# A nanobody against a tail assembly chaperone

A glutamate projects from a helix of the target, a tail assembly chaperone, where it meets both backbone and side chains of the starting nanobody. Beside that helix runs a strand with an exposed edge. Nothing here has been tested at the bench: all structures and outcomes are computed.

Target sequence: MDILVGIKGNTFKMVFNLKVFRTLGKVWNLPSLPEVMERVSLIENIESGSFEVYEVLYDLIFQAIDCCPGNQIKISKEEIENLEISELMELAQGMTEGITASFPDSKTEEDTEKKITAPEN

Starting nanobody: QLQLVESGGGLVQAGGSLRLSCTASGRALKMGWFRQGPGKEREFVALIISIDGSTYYADSVKGRFTISRDNAKNTLYLQMNSLKSEDTAVYYCAASYILTSSPENLYYWGKGTRVTVSS

Here is the predicted structure of the unmutated complex.
């Protein structure tokens, strides 16, 4: 299942593939996937309130939507920057899950979330 | 900022029925009900997905509880029939703007409404 997000009444799909991370490398002037992924990992620290973390998050949200084929409506950076902090925190959490799913060797996610889980059907 | 306000809790005799409501301040992609009984961990009750209307229930409530949503009013319902003393709990409305490959995560939570089932 693709990751779906509701932003300002519209539904967008997100992807976390090499196109997204390569594009972020160009935006951030970072030449390798490990360097890009290190910067992306800053979103795990959203609760610090760091402005750098928010900037990473805005760029990641934008590219995950913009690089995804099939979105009917374009998202702007301004729309992303106008999200409430609670929405950004939810997005950071959900995107961490999606990124982890894109790299199947990651195995440390369970301890970092306080969630009530729904049963699988 | 999504705000969730539950109502409809109360005292009801075993075998009776009760309908819970939850008013949301925005349109979430998934909404659900959870409950926490005395001395117990919070547990899943029911979930509805807005995009296709799919519903999911805990085994303990299947056939007795029905989740539904009124899109025009941004209101989630839980119809609870054939109530048992084991259904006594604080019931929480929960919601998320995100659907992931793990559909079990809900980010926004109401303050809860108490349901007491007397025998």
């Amino acid at each position: 299942m693709d990751i779906l997000v509701g932003i300002k009444g519209n539904t967008f799909k997100m992807v976390f593939n090499l196109k997204v991370f390569r594009t972020l490398g160009k935006v951030w002037n970072l030449p390798s996937l490990p360097e890009v992924m290190e910067r992306v990992s800053l979103i795990e620290n959203i609760e610090s309130g760091s402005f750098e973390v928010y900037e990473v998050l805005y760029d990641l949200i934008f590219q995950a939507i913009d690089c995804c084929p099939g979105n009917q409506i374009k998202i702007s950076k301004e729309e992303i920057e106008n999200l409430e902090i609670s929405e950004l925190m939810e997005l950071a959490q959900g995107m961490t899950e999606g990124i982890t799913a894109s790299f199947p060797d990651s195995k440390t996610e369970e301890d970092t979330e306080k969630k009530i889980t729904a049963p699988e059907n | 900022q999504l705000q969730l306000v539950e109502s409809g809790g109360g005292l009801v005799q075993a075998g009776g029925s009760l309908r819970l409501s939850c008013t949301a301040s925005g349109r979430a992609l998934k909404m659900g009900w959870f409950r926490q009984g005395p001395g117990k961990e919070r547990e899943f009750v029911a979930l509805i997905i807005s995009i296709d209307g799919s519903t999911y229930y805990a085994d303990s409530v299947k056939g007795r509880f029905t989740i539904s949503r009124d899109n025009a009013k941004n209101t989630l319902y839980l119809q609870m029939n054939s109530l048992k003393s084991e259904d006594t709990a604080v019931y929480y409305c929960a919601a998320s703007y995100i659907l992931t490959s793990s559909p079990e995560n809900l980010y926004y939570w109401g303050k809860g409404t108490r349901v007491t089932v007397s025998s």

Numbering runs sequentially along each chain and follows no antibody scheme. The glutamate is target Glu90, and it hydrogen-bonds to the backbone of binder Tyr97 and Ile98 in CDR3, the third binding loop. Binder Tyr97 and Leu99 also pair, backbone to backbone, with target Gly6 and Leu4 on the strand. Each trial makes swaps in the template, the best design so far.

## CDR3 along the target strand

Trial 1 makes Y97F+T100Y and is predicted to be deleterious. In the template, binder Tyr97 rests against target Glu87, while Thr100 only grazes target Ile3 and Glu97. The swaps remove a hydroxyl at one position and add a large ring at the other. The variant cannot be placed reliably on the target, so either change could be responsible.

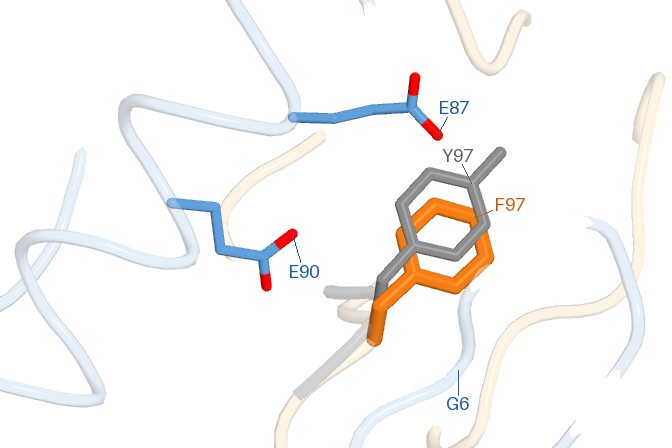
Y97F is shown with target Gly6, Glu87 and Glu90, with the old side chain in gray, the new one in orange and target residues in blue. Throughout, dashed lines are the polar contacts of just the one model drawn; only those that persist from model to model count as bonds in the text.

Trial 2, Y97R+S102K, is expected to give a much weaker binder. Arginine replaces the ring beside target Glu87, and lysine replaces a CDR3 serine with no lasting contact. Positive charge might seem suited to an acidic helix, but no dependable complex emerges. Flexible, charged side chains may be a poor substitute for a fitted shape.

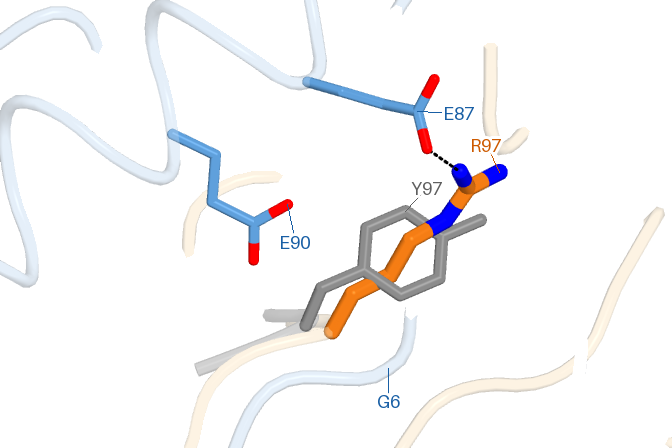
Y97R appears beside target Gly6, Glu87 and Glu90.

With Y97R+N105D, trial 3 is inferior by the score. The same arginine now accompanies an aspartate at binder position 105, where asparagine lay against target Lys115. Both swaps offer charge pairing on paper, but the variant's placement is too uncertain to show whether either pair forms.

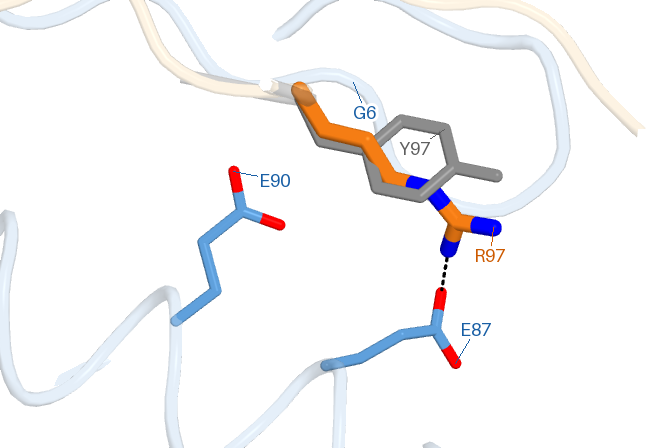
Target Gly6, Glu87 and Glu90 surround the Y97R swap.

Trial 4 introduces Y56W+L99F, which is expected to hurt greatly. Binder Tyr56, in the CDR2 region, has no stable contact, whereas Leu99 meets target Leu4 through both backbone and side chain. A rigid ring there might disturb the strand pairing, though no trustworthy structure is available to confirm it.

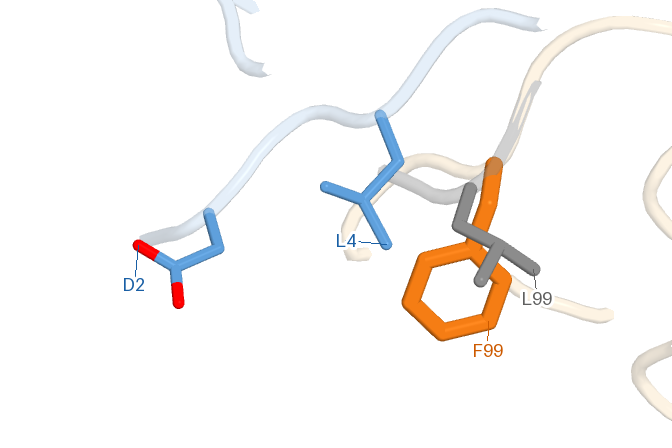
L99F is drawn with target Asp2 and Leu4.

## The helix face and its border with the strand

In trial 5, N105K+Y107N, the modelled interface deteriorates sharply. Binder Tyr107, late in CDR3, covers target Met89 and Glu90, and asparagine offers much less surface for that job. The new lysine also puts positive charge at a position that touched target Lys115. Either could matter, but the variant finds no well-defined position.

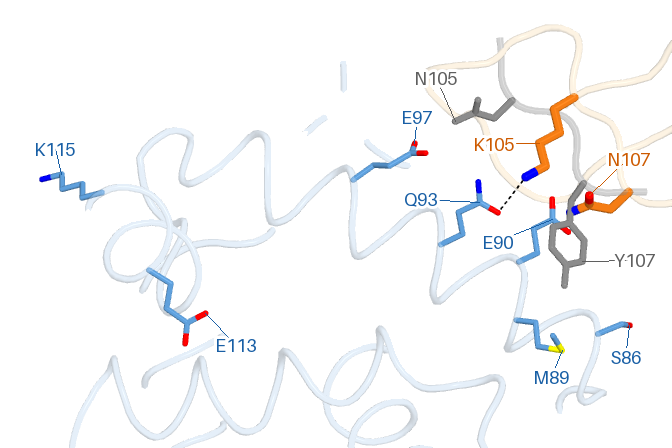
N105K+Y107N is shown with target residues including Met89, Glu90 and Lys115.

Trial 6, A28P+I98V, is far superior by the score and becomes the template. Binder Val98 keeps the isoleucine's contacts with target Val5, Glu90 and Leu91, between strand and helix, along with the backbone hydrogen bond to Glu90. Binder position 28, in CDR1, has no persistent contact before or after. The contacts therefore do not explain the gain. Proline may stiffen the loop next to binder Leu29, but the two swaps cannot be separated.

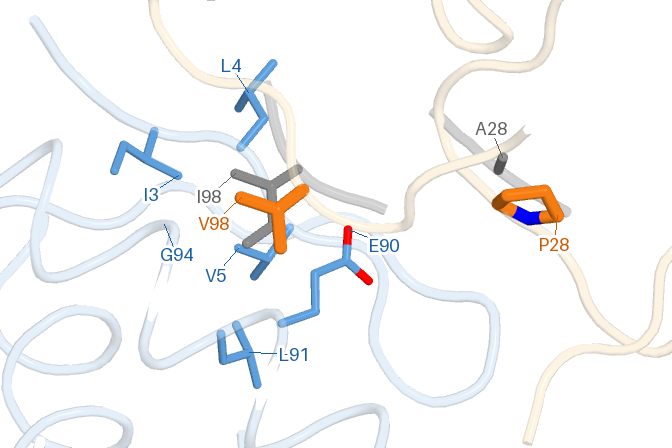
A28P+I98V is shown with target residues including Val5, Glu90 and Leu91.

P103L+Y107F, trial 7, is predicted to be beneficial and is carried forward. Binder Phe107 covers target Met89 and Glu90 as tyrosine did, suggesting that this packing needs no hydroxyl. CDR3 position 103 has no regular partner with either residue. Elsewhere, binder Arg42 gains a hydrogen bond to the backbone of target Pro119, and binder Tyr108 loses one to the backbone of target Ser86. The credit belongs to the pair.

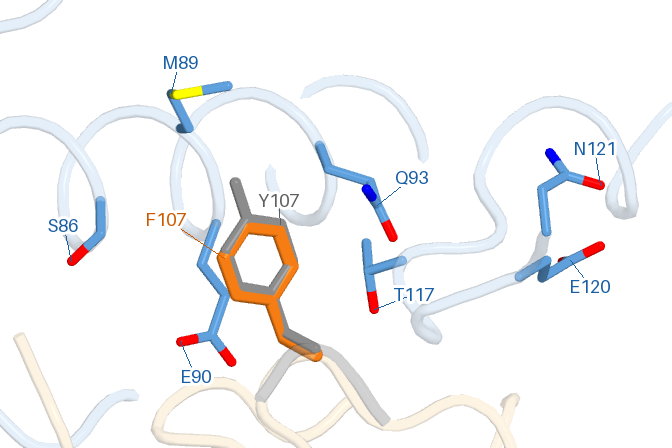
Y107F appears with target residues including Ser86, Met89, Glu90 and Gln93.

Trial 8 combines Y97R+F107Y and is expected to be a weaker binder. Binder Arg97 retains the backbone bonds to target Gly6 and Glu90 and adds contact with Glu87. The restored Tyr107 reaches target Gln93 as well as Met89 and Glu90. However, binder Tyr108 shifts from target Ser86 to Glu90, and binder Arg42 loses its bond to target Pro119. New contacts at the swapped positions can evidently come with losses elsewhere.

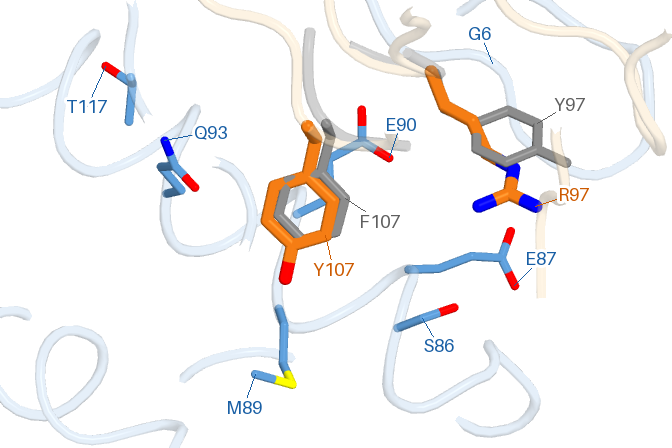
Y97R+F107Y is drawn with target residues including Gly6, Glu87, Met89, Glu90 and Gln93.

For trial 9, L106D+F107T, the prediction is strongly deleterious. Threonine is probably too small to replace the ring over target Met89 and Glu90. Binder Leu106 has no steady partner on the target, although a charge there could alter how CDR3 folds. Both ideas are inferences, since the bound arrangement is unresolved.

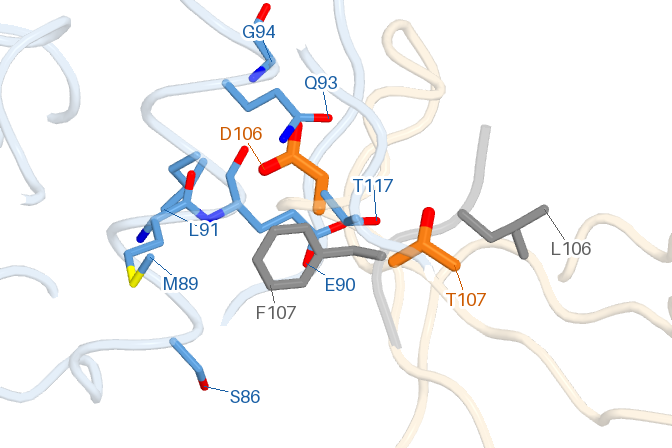
L106D+F107T is laid onto the earlier design's pose, with target residues including Met89, Glu90 and Gln93.

Trial 10 makes Y97I+L106S and is far inferior by the score. The template's Tyr97 bridges target Gly6 and Glu90 through its backbone. Isoleucine could make the same bonds in principle, but it lacks the ring, and serine removes hydrophobic bulk that may support the loop. No reliable complex is available to distinguish these effects.

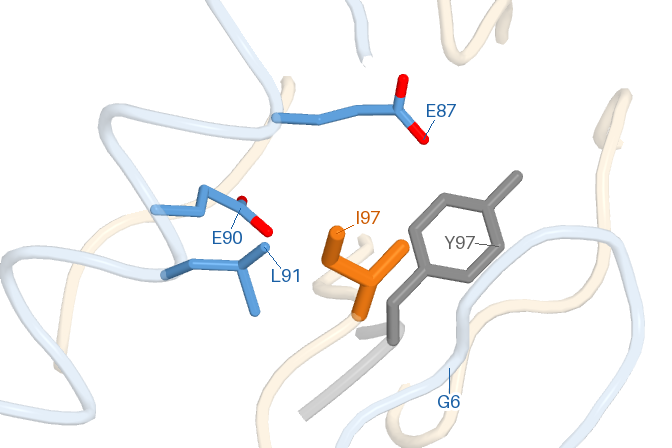
Y97I is shown among target Gly6, Glu87, Glu90 and Leu91.

## The strand surface and the adjoining groove

Trial 11, L29N+S101I, is expected to hurt badly. Binder Leu29 lies across target Leu4, Val5 and Gly6, a nonpolar stretch that should suit an amide poorly. Binder Ser101 only brushes target Met1 and Glu97, and isoleucine removes its hydroxyl. Where the new side chains settle is uncertain.

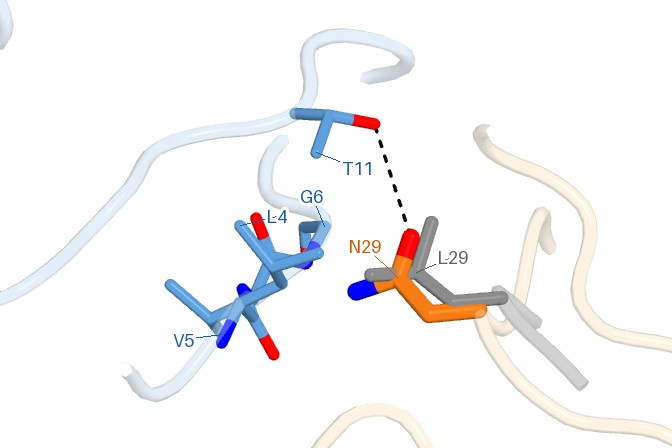
L29N appears with target Leu4, Val5, Gly6 and Thr11.

With V98M+N105S in trial 12, the modelled interface improves, giving a new template. Binder Met98 keeps the contacts with target Val5, Glu90 and Leu91 and extends to Gly94. A glycine leaves room on a helix surface, which a long, flexible side chain may fill. Binder position 105 trades faint contacts with target Lys115 and Ile116 for one with Gln93, and binder Tyr108 regains its bond to the backbone of target Ser86. Methionine offers a plausible explanation, but its effect is not isolated.

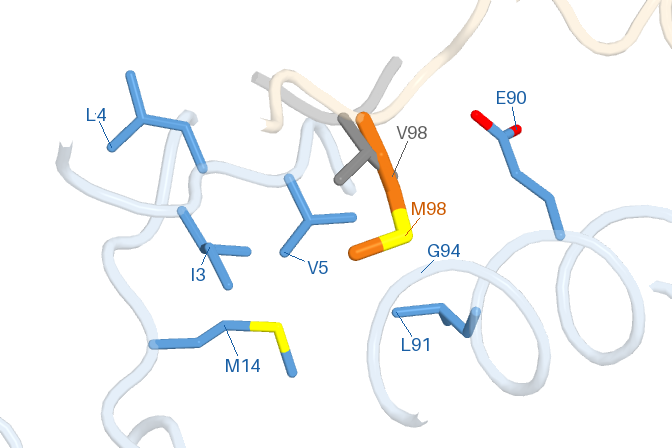
V98M is drawn with target residues including Val5, Glu90, Leu91 and Gly94.

Trial 13 carries L99H+Y108I and is expected to be a far weaker binder. Histidine puts a polar ring where binder Leu99 met target Leu4. Isoleucine replaces binder Tyr108, which both leans on and hydrogen-bonds to target Ser86, with a side chain unable to form such bonds. Two supports may be lost at once, although the variant cannot be positioned with confidence.

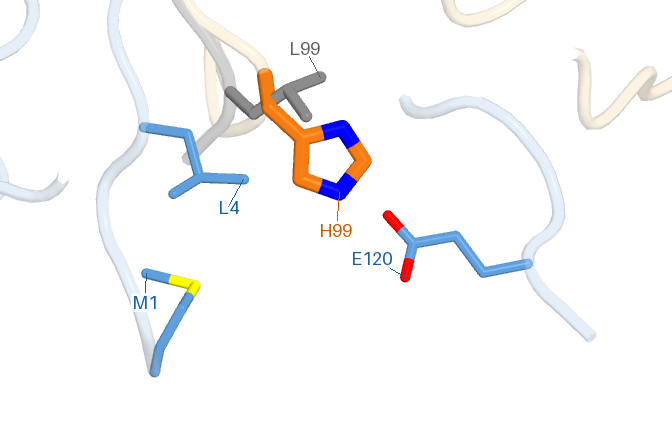
L99H is shown with target Met1, Leu4 and Glu120.

## The two flanks of the paired backbone

R27Y+F107N, trial 14, is predicted to be deleterious. In CDR1, binder Tyr27 settles against target Gly9, which arginine only skimmed. Binder Asn107 keeps contact with target Glu90 and hydrogen-bonds to Gln93, but leaves Met89. The new contacts seem not to repay the lost cover over that hydrophobic side chain.

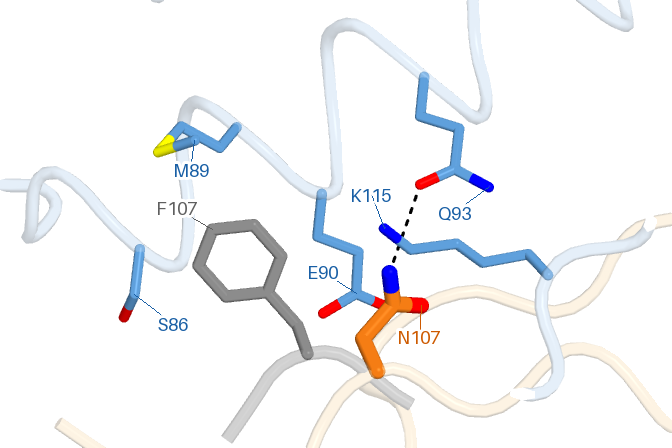
F107N appears with target Ser86, Met89, Glu90, Gln93 and Lys115.

Trial 15 applies L29V+M98V, and the modelled interface deteriorates greatly. Both swaps shorten a side chain. Binder Val29 scarcely reaches the strand that leucine covered, and Val98 gives up target Gly94. Binder Ser96 gains a hydrogen bond to target Glu90, without rescuing the design. Since Val98 served in earlier templates, the size of the loss casts suspicion on position 29 without proving its role.

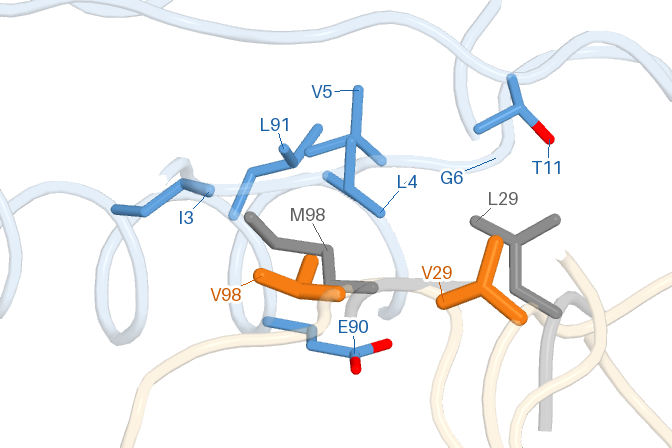
L29V+M98V is shown with target residues including Leu4, Val5, Gly6, Glu90 and Leu91.

Trial 16, Y97D+T100K, is far inferior by the score. Aspartate replaces binder Tyr97 near target Glu87 and Glu90, where repulsion is likely. In this template, binder Thr100 touches and hydrogen-bonds to target Glu97, and lysine may be too long to preserve that fit despite its complementary charge. The variant's own contacts cannot be established.

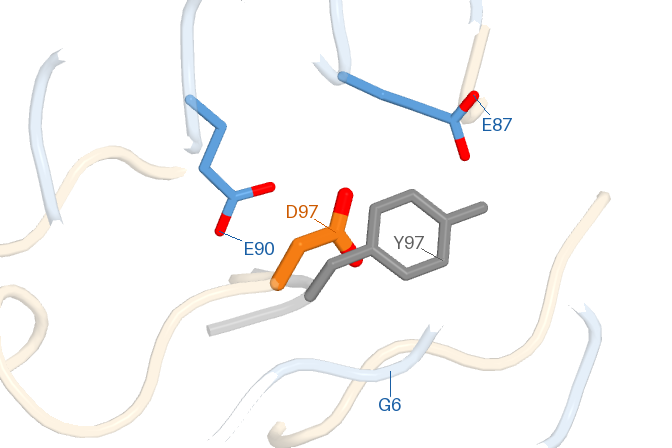
Y97D is laid onto the earlier design's pose beside target Gly6, Glu87 and Glu90.

The swaps of trial 17, T55S+F107M, are expected to hurt. Binder position 55, in CDR2, makes no sustained contact with either residue. Binder Met107 still covers target Met89 and Glu90 and adds Ile116, so the contacts do not account for the loss. A flat, rigid ring may fit this surface better than a flexible chain.

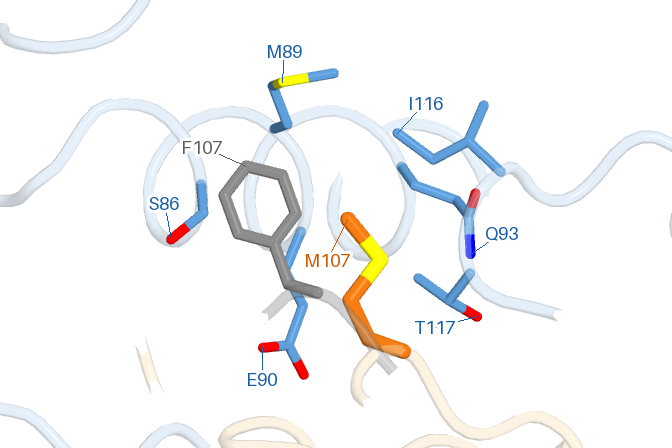
F107M is drawn with target residues including Met89, Glu90 and Ile116.

Trial 18 makes L29M+S102Q and is predicted to be strongly deleterious. Binder Met29 keeps target Leu4 and Gly6 but exchanges Val5 for Thr11. Binder Gln102 only grazes target Glu97, to which serine was hydrogen-bonded. That glutamate also loses its packing with binder Thr100 and its bond from Ser101, suggesting that a longer side chain can unsettle a whole polar cluster.

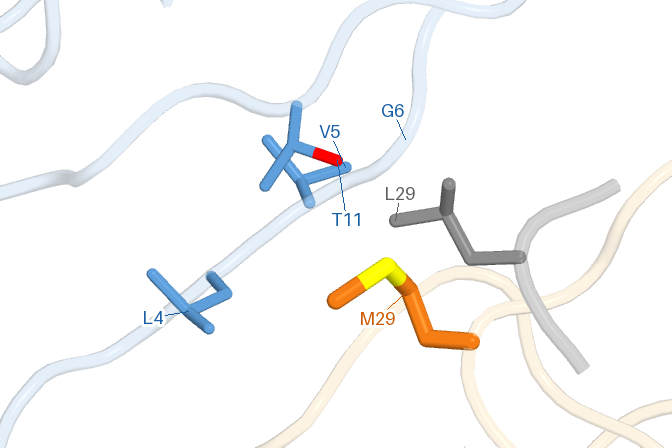
L29M appears with target Leu4, Val5, Gly6 and Thr11.

## The whole interface

The best design of the series is the template from trial 12. It carries A28P+I98M+P103L+N105S+Y107F, is far superior to the start by the score, and has a confidently predicted interface.

Final nanobody: QLQLVESGGGLVQAGGSLRLSCTASGRPLKMGWFRQGPGKEREFVALIISIDGSTYYADSVKGRFTISRDNAKNTLYLQMNSLKSEDTAVYYCAASYMLTSSLESLFYWGKGTRVTVSS

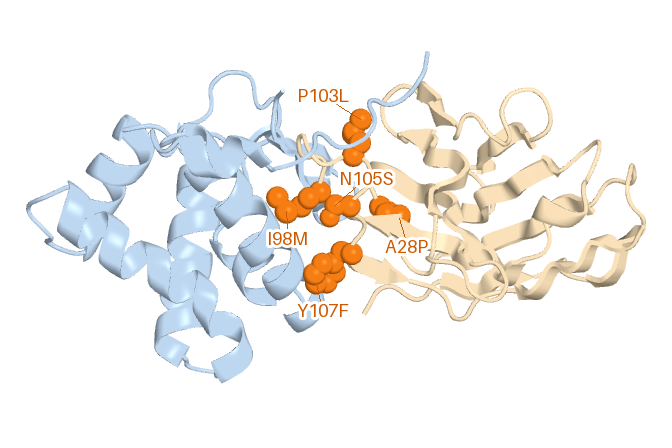
The whole final complex shows the target in pale blue, the binder in pale orange and the side chains that differ from the start as orange spheres.

The predictions favor a binder whose residues 97 to 99 pair with the target strand at Gly6 and Leu4 while offering backbone hydrogen bonds to target Glu90. Because every trial changes two residues, the side-chain preferences are inferences. They point to tyrosine at binder position 97, leucine at 99, and a hydrophobic residue at 98, where methionine reaches target Gly94.

Around this core, the favored binder has Leu29 over the strand, an aromatic ring at 107 over target Met89 and Glu90, and Tyr108 against target Ser86. Small hydroxyl-bearing residues at binder positions 100 to 102 surround target Glu97.

The predictions disfavor changing the shape or polarity of binder Leu29 or Leu99, giving up the rings at 97, 107 or 108, and enlarging residues 100 to 102. They also give no support to adding positive charge merely because the target helix is acidic.